The target is the polyketide cyclase/dehydrase/lipid transport protein from Actinocrispum wychmicini.

Target sequence: MARVTTSRRFATSPEDMWKRIGGFGSLHEWHPAVTSTAVTASGQGRELVTTDGGRIVETLLDNGPSHYSYRIDQSALPFATLVSTLRVLSDLGGCVVEWDAEFEPLGVSATDAANSARQFLQTGLDALQ

Starting nanobody, numbered sequentially along the chain: EVQLQASGGGLVQPGGSLRLSCAASGITFGFFMYSWYRQAPGKQREVVATIILGIITDYQDSVEGRFTISRDMAKNTVYLQMNSLKPEDTAVYFCNALGNQDPGERYWGQGTQVTVSS

Structure prediction before any mutation:
């Protein structure tokens, strides 16, 4: 079981940042590697299409006023399991966005899987603002 | 059957440029991750560039700013543009892909020789 954590500080209020990124159906609106997001009628699942044409199916695990957690149910990604949390924390003068993932590598070294996860998460944070 | 074919190597003077290609066939979708590796004589194979989902790139420090990895989604082809080549870039270059249809499958192409000498 491996873990990566990414974070970035913003001057935006935590409330305004969560409005931008906190929708389970909103990932494609801000993450440059995601082309579309479709949420199930129950709101508990989402299907992502990535820029390479790949498909990722995920289940919402937990949802609160400034975080949500999800797991990957289906993908071609190099993870046997992956659980991730996106959260916004209050910080003096703005907010901190944290995005972490805990996973078991599949078919690649632990280093390669961790680098892949970290780069995906960091690319999303870097594209905000 | 999935096949990767690397090409574009050759002999070039220091400061010159080459563009390597890695074409993928035998698949319905592209790959999640492509990487270029290189192996100089007597050295271990090392990763020089990686592209994830066609847009997320990472580079070995020694090539950052000189090499650019890119992907043509329509052709299922990955490129390595190598500029400002140095003698230490001399190696056999290999492409590698991680599948996006059967998770955990990793494929290697045959290498292409790059030689940088005056």
């Amino acid at each position: 079981m491996a873990r990566v954590t990414t974070s970035r500080r913003f001057a935006t209020s935590p409330e305004d940042m969560w409005k931008r990124i906190g929708g389970f159906g909103s990932l494609h609106e801000w993450h440059p590697a995601v082309t579309s997001t479709a949420v199930t009628a129950s709101g508990q699942g989402r299907e992502l299409v990535t820029t390479d044409g790949g498909r990722i199916v995920e289940t919402l695990l937990d949802n609160g006023p400034s975080h949500y957690s999800y797991r990957i149910d289906q993908s071609a990604l190099p993870f046997a399991t992956l659980v991730s949390t996106l959260r916004v924390l209050s910080d003096l003068g703005g907010c901190v966005v944290e995005w972490d993932a805990e996973f078991e590598p599949l078919g690649v070294s632990a280093t390669d899987a961790a680098n892949s996860a970290r780069q995906f998460l960091q690319t999303g944070l870097d594209a905000l603002q | 059957e999935v096949q990767l074919q690397a090409s574009g190597g050759g002999l070039v003077q220091p400061g010159g440029s080459l563009r390597l290609s890695c074409a993928a066939s035998g698949i319905t979708f592209g790959f999640f991750m492509y990487s270029w590796y290189r192996q100089a004589p007597g050295k271990q194979r090392e990763v020089v560039a990686t592209i994830i989902l066609g847009i997320i790139t990472d580079y070995q420090d020694s090539v950052e700013g000189r090499f650019t990895i890119s992907r043509d989604m329509a052709k299922n082809t990955v490129y390595l543009q190598m500029n400002s080549l140095k003698p230490e870039d001399t190696a056999v270059y290999f492409c590698n892909a991680l599948g996006n249809q059967d998770p955990g499958e990793r494929y290697w192409g045959q290498g292409t020789q790059v030689t940088v000498s005056s």

All structures and binding outcomes here are computed predictions, not measurements.

## Trial 1: N100R

Against the starting design, N100R is predicted to leave binding about the same. In the binder's CDR3, N100 rests against target A76. Arginine keeps that contact and adds a salt bridge to target D52, but binder F32 loses target S116 and binder L53 loses target A33. The gain and losses may cancel, and the start remains the running best.

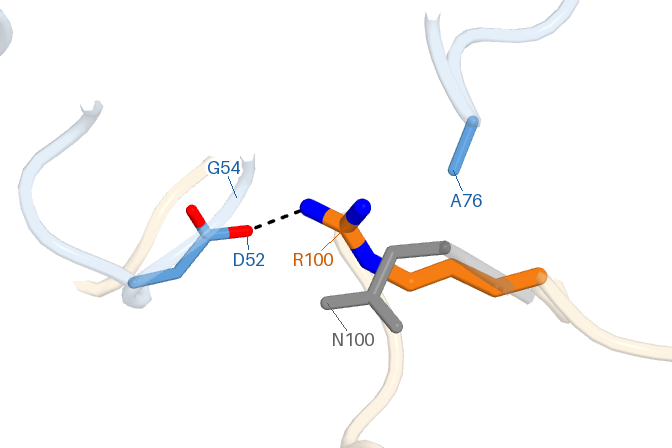
N100R near target D52, G54 and A76, with the old side chain gray, the new one orange and target residues blue. Each close-up shows one of several predicted models, with close polar atoms joined by dashes; only those that persist from model to model count as bonds in the text.

## Trial 2: I55L

Introducing I55L lowers the binder's predicted affinity. I55, in CDR2, lies against target P32 and A33, whereas the leucine variant cannot be placed reliably. Leucine is similarly hydrophobic and differs in branching, but there are no dependable new contacts to explain the loss. The edit is dropped.

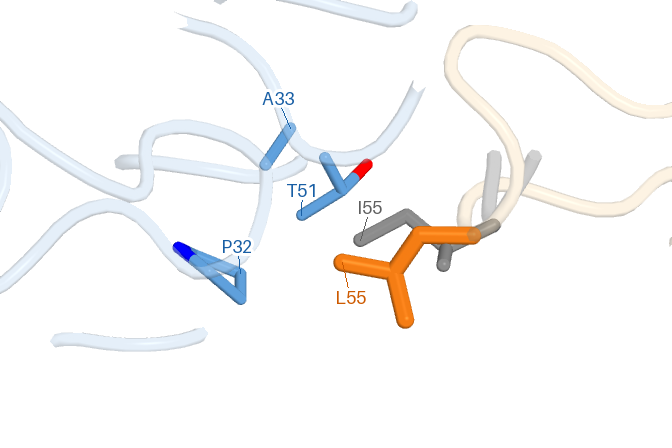
I55L beside target P32, A33 and T51.

## Trial 3: F29E/I55Y

Should the binder carry F29E/I55Y, its affinity is expected to hold roughly steady. In CDR1, F29 only grazes target G53, and glutamate finds no lasting partner. Y55 keeps target P32 and A33 and also reaches T123. Elsewhere, binder D58 meets target Q119, while binder L53 loses target A33. There seems to be room for a ring at binder position 55, but the pair is not kept.

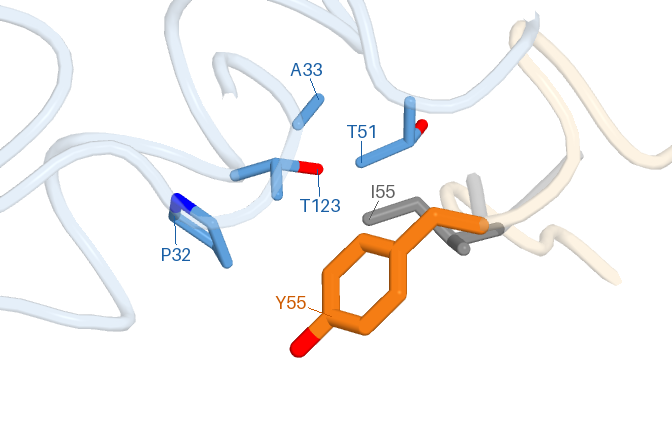
I55Y with target P32, A33, T51 and T123.

## Trial 4: I52F

Against the running best, I52F is predicted to make a far better binder. I52, in CDR2, scarcely reaches target S116. Phenylalanine spans the target's loop residue L77 and helical residues S116, Q119 and F120, so the larger ring probably fills space that isoleucine leaves empty.

Binder N100 also gains hydrogen bonds to the backbone of target A76 and L77, although binder F32 and L53 give up some packing. I52F is carried forward.

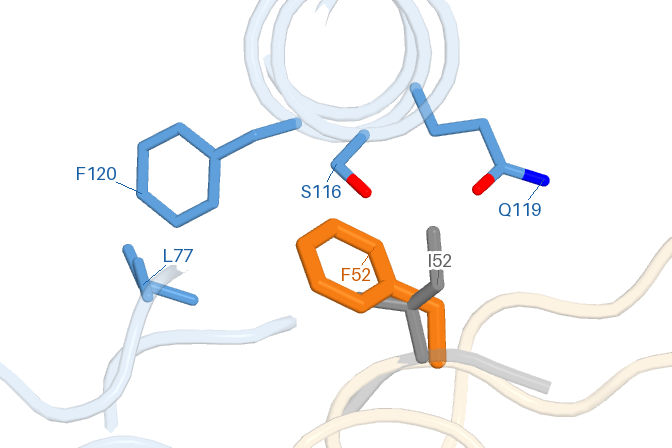
I52F among target L77, S116, Q119 and F120.

## Trial 5: L98Y

Introducing L98Y sharply lowers predicted affinity. L98, in CDR3, sits against target V108 and D112. Tyrosine instead meets target P78 and G107 and hydrogen-bonds to the backbone of L106. Over in CDR2, binder L53 regains target A33 and T50 but loses its packing and backbone hydrogen bond with target D52. The bulkier side chain may disturb how the other loops sit, and leucine stays.

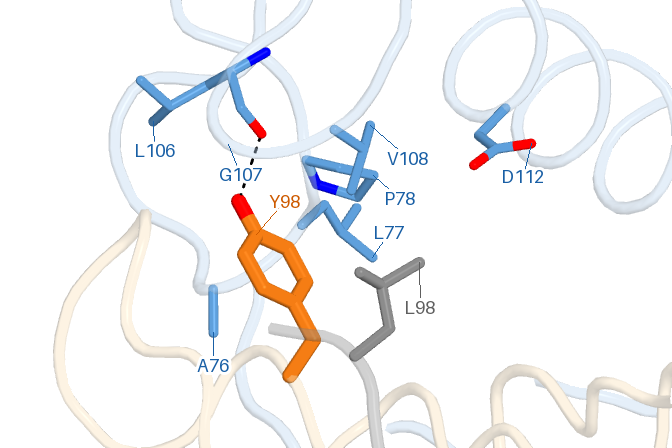
L98Y with target P78, L106, G107, V108 and D112.

## Trial 6: G30D/F52H

Should the binder carry G30D/F52H, its affinity is expected to fall steeply. In CDR1, G30 only brushes target A76, while aspartate forms a salt bridge with target R55. Binder H52 rests on target P78, abandoning phenylalanine's contacts with L77, S116, Q119 and F120, and the whole binder sits differently. The smaller, more polar ring may anchor it poorly, though either edit could be responsible. Both are discarded.

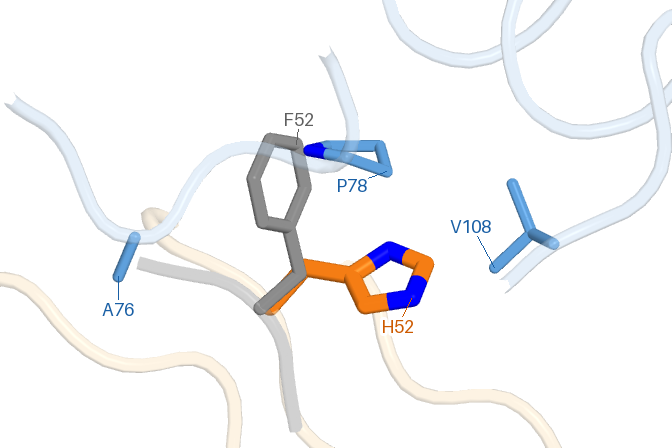
F52H near target A76, P78 and V108, with the old binder laid onto the new pose.

## Trial 7: N100K

Against the running best, N100K is predicted to leave binding essentially unchanged. Asparagine hydrogen-bonds to the backbone of target A76 and L77. Lysine bonds to that of S75 and L77, and its long chain lies along target A76, L77 and L106. As with arginine, extra contacts bring no clear benefit, which suggests a position tolerant of different polar side chains. N100 stays.

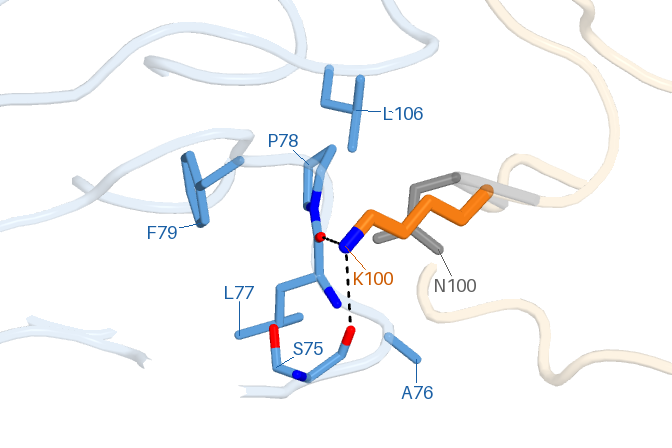
N100K with target S75, A76, L77 and L106.

## Trial 8: M33S/I56L

Introducing M33S/I56L greatly lowers computed affinity. I56, in CDR2, touches target A33, Q119 and T123, and leucine retains only Q119. In CDR1, M33 skims target S116 and Q119, whereas serine skims A76 in an altered binding pose. Lost packing at position 56 or lost support at 33 could each contribute. Neither edit is kept.

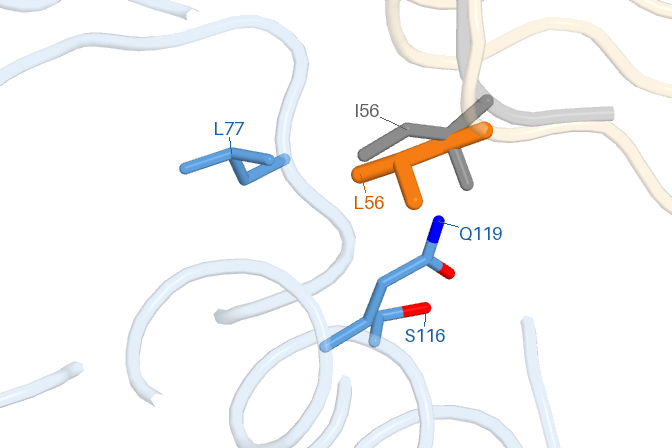
I56L near target L77, S116 and Q119, with the old binder laid onto the new pose.

## Trial 9: G30N/F31P

Should the binder carry G30N/F31P, its affinity is expected to rise substantially. Where G30 hardly meets target A76, N30 hydrogen-bonds to the backbone of target D52. Binder position 31 only grazes D52 before and after.

In CDR3, P103 now settles against target L77, P78 and L106. Meanwhile binder F52 loses target F120, binder L98 loses target D112, and binder N100 loses its hydrogen bond to target A76. Replacing glycine and adding proline both restrict a backbone, so CDR1 may be held in a more suitable shape. The credit belongs to the pair, which joins I52F in the running best.

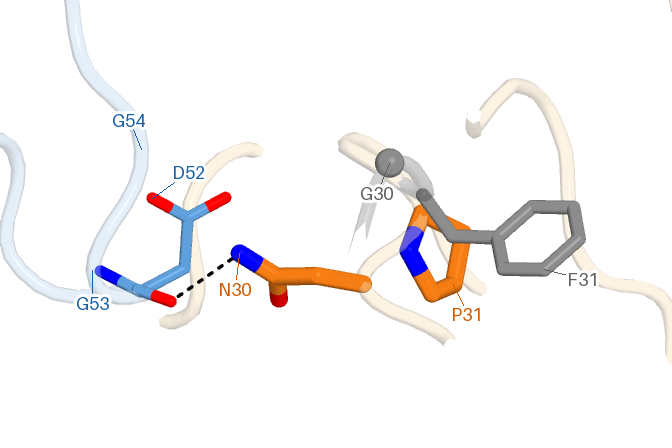
G30N/F31P near target D52, G53 and G54, with the old binder laid onto the new pose.

## Trial 10: F32L

Against the running best, F32L is predicted to make a far poorer binder. F32, in CDR1, covers target L77 and P78, but leucine reaches only P78. Binder P103 also loses target L77, and binder L53 stops packing against target D52. Binder L98 and N100 recover earlier contacts, evidently without making up the difference. A broad aromatic face seems to suit this target loop better than a smaller aliphatic group, and the edit is dropped.

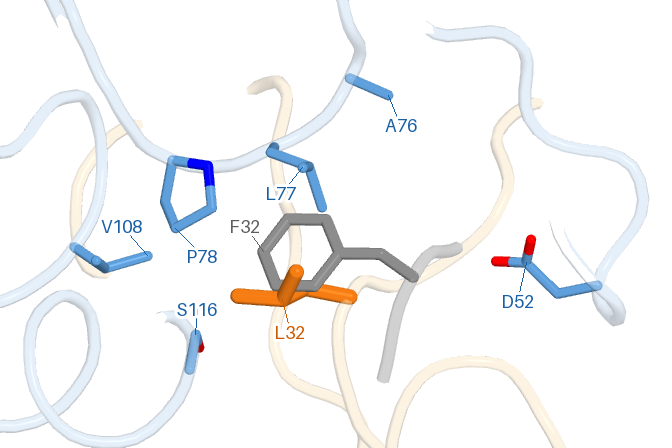
F32L with target D52, A76, L77 and P78.

## Trial 11: I55V

Introducing I55V keeps predicted affinity about where it is. In the running best, I55 touches target A33 and T51, and the shorter valine does the same, so isoleucine's extra carbon appears dispensable. Both branch near the backbone, unlike leucine, but the tolerated tyrosine of trial 3 argues against a simple branching rule. I55 stays.

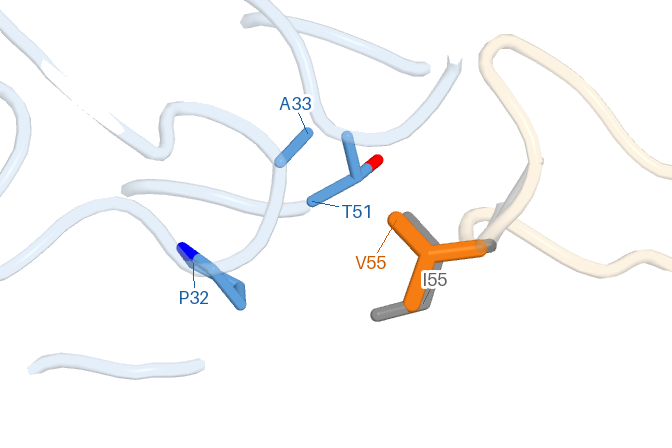
I55V beside target P32, A33 and T51.

## Trial 12: T57P/G104F

Should the binder carry T57P/G104F, its affinity is expected to fall. Position 57, in CDR2, remains in marginal contact with target Q119. In CDR3, G104 just brushes target G107 and V108, while phenylalanine spreads over these and L77, P78 and L106. Binder F52 regains target F120, but binder P103 loses target L77, P78 and L106. The new ring may simply displace P103, although proline at 57 could carry its own cost. The pair is set aside.

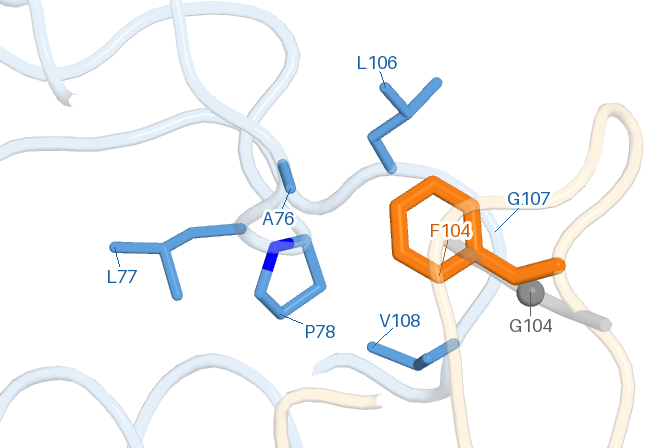
G104F with target L77, P78, L106, G107 and V108.

## Trial 13: M33Y

Against the running best, M33Y is predicted to make a much weaker binder. Methionine lightly touches target S116 and Q119, and tyrosine only Q119, a difference that hardly explains the result. However, binder P103 again comes away from target L77, P78 and L106. The effect may be indirect, with the bulky ring shifting CDR3. M33 is retained.

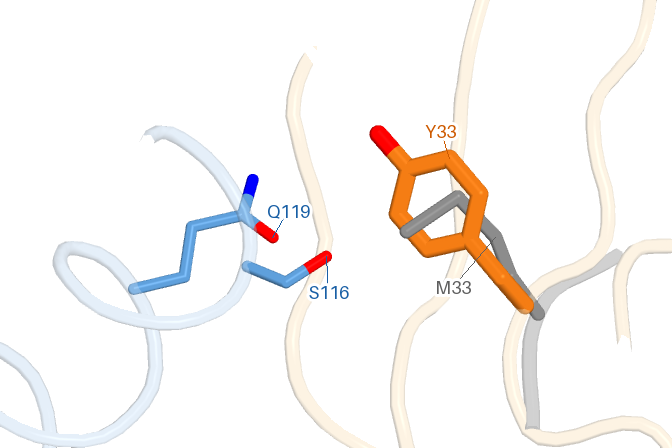
M33Y near target S116 and Q119.

## Trial 14: F32Y

Introducing F32Y raises predicted affinity. Tyrosine preserves the ring's contacts with target L77 and P78 and extends to A76. Together with the leucine result, this suggests that the target loop rewards wide aromatic coverage and has room for a hydroxyl. F32Y enters the running best.

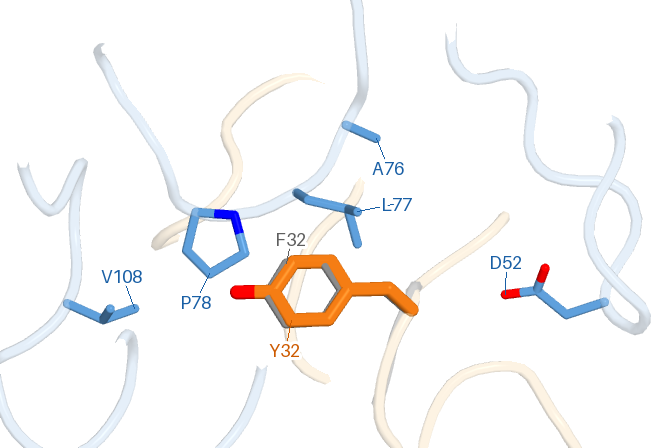
F32Y with target A76, L77 and P78.

## Trial 15: F52D/P103F

Should the binder carry F52D/P103F, its affinity is expected to drop sharply. Beforehand, binder F52 lies against target L77, S116 and Q119, and binder P103 against target L77, P78 and L106. The variant has no reliable placement, so its contacts cannot be read. Burying a charge in place of a ring and removing proline's constraint are both plausible costs. Neither edit is kept.

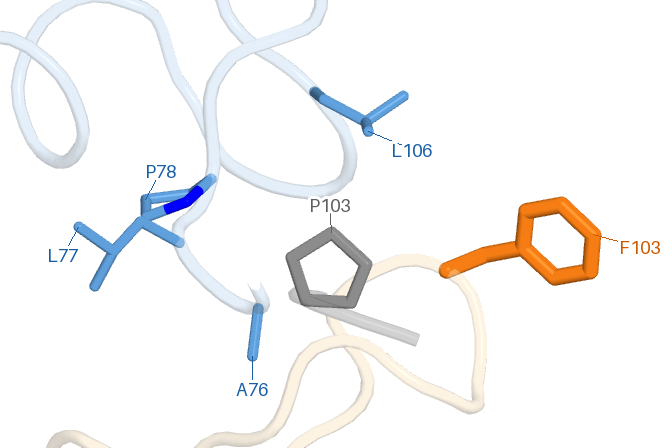
P103F near target L77, P78 and L106, with the variant laid onto the earlier design's pose.

## The resulting design

The overall best carries G30N/F31P/F32Y/I52F. It is predicted to bind far better than the start, with a confidently modelled interface.

Final sequence: EVQLQASGGGLVQPGGSLRLSCAASGITFNPYMYSWYRQAPGKQREVVATIFLGIITDYQDSVEGRFTISRDMAKNTVYLQMNSLKPEDTAVYFCNALGNQDPGERYWGQGTQVTVSS

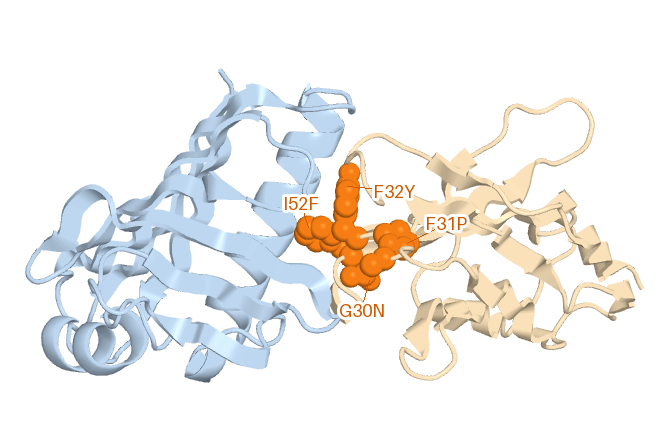
The whole final complex, with the target pale blue, the binder pale orange and side chains that differ from the start as orange spheres.

## What this target wants

The predictions favor aromatic rings around target L77: tyrosine at binder position 32 along target A76 to P78, and phenylalanine at binder position 52 reaching across to target S116 and Q119. They also favor binder N30 and P31 together, which bring a hydrogen bond to target D52 and accompany the packing of binder P103 against target L77, P78 and L106.

Hydrophobic binder residues complete most of the modelled interface: L53 against target D52 and F120, with backbone hydrogen bonds to T51 and D52; I56 against target A33, Q119 and T123; framework M73 against target D52; and L98 against target V108. Binder R106 adds a salt bridge to target D112. Of these, L53, M73 and R106 go untested. Binder position 100 tolerates arginine or lysine, and 55 tolerates valine or, alongside F29E, tyrosine.

The predictions disfavor leucine at binder positions 32 and 55, and tyrosine at 33 and 98. Less certainly, because the edits come in pairs, they disfavor polar or charged replacements for F52 and large rings at 103 or 104. Overall, they favor added contacts that leave the binder's hold on the target's L77 and D52 loops intact.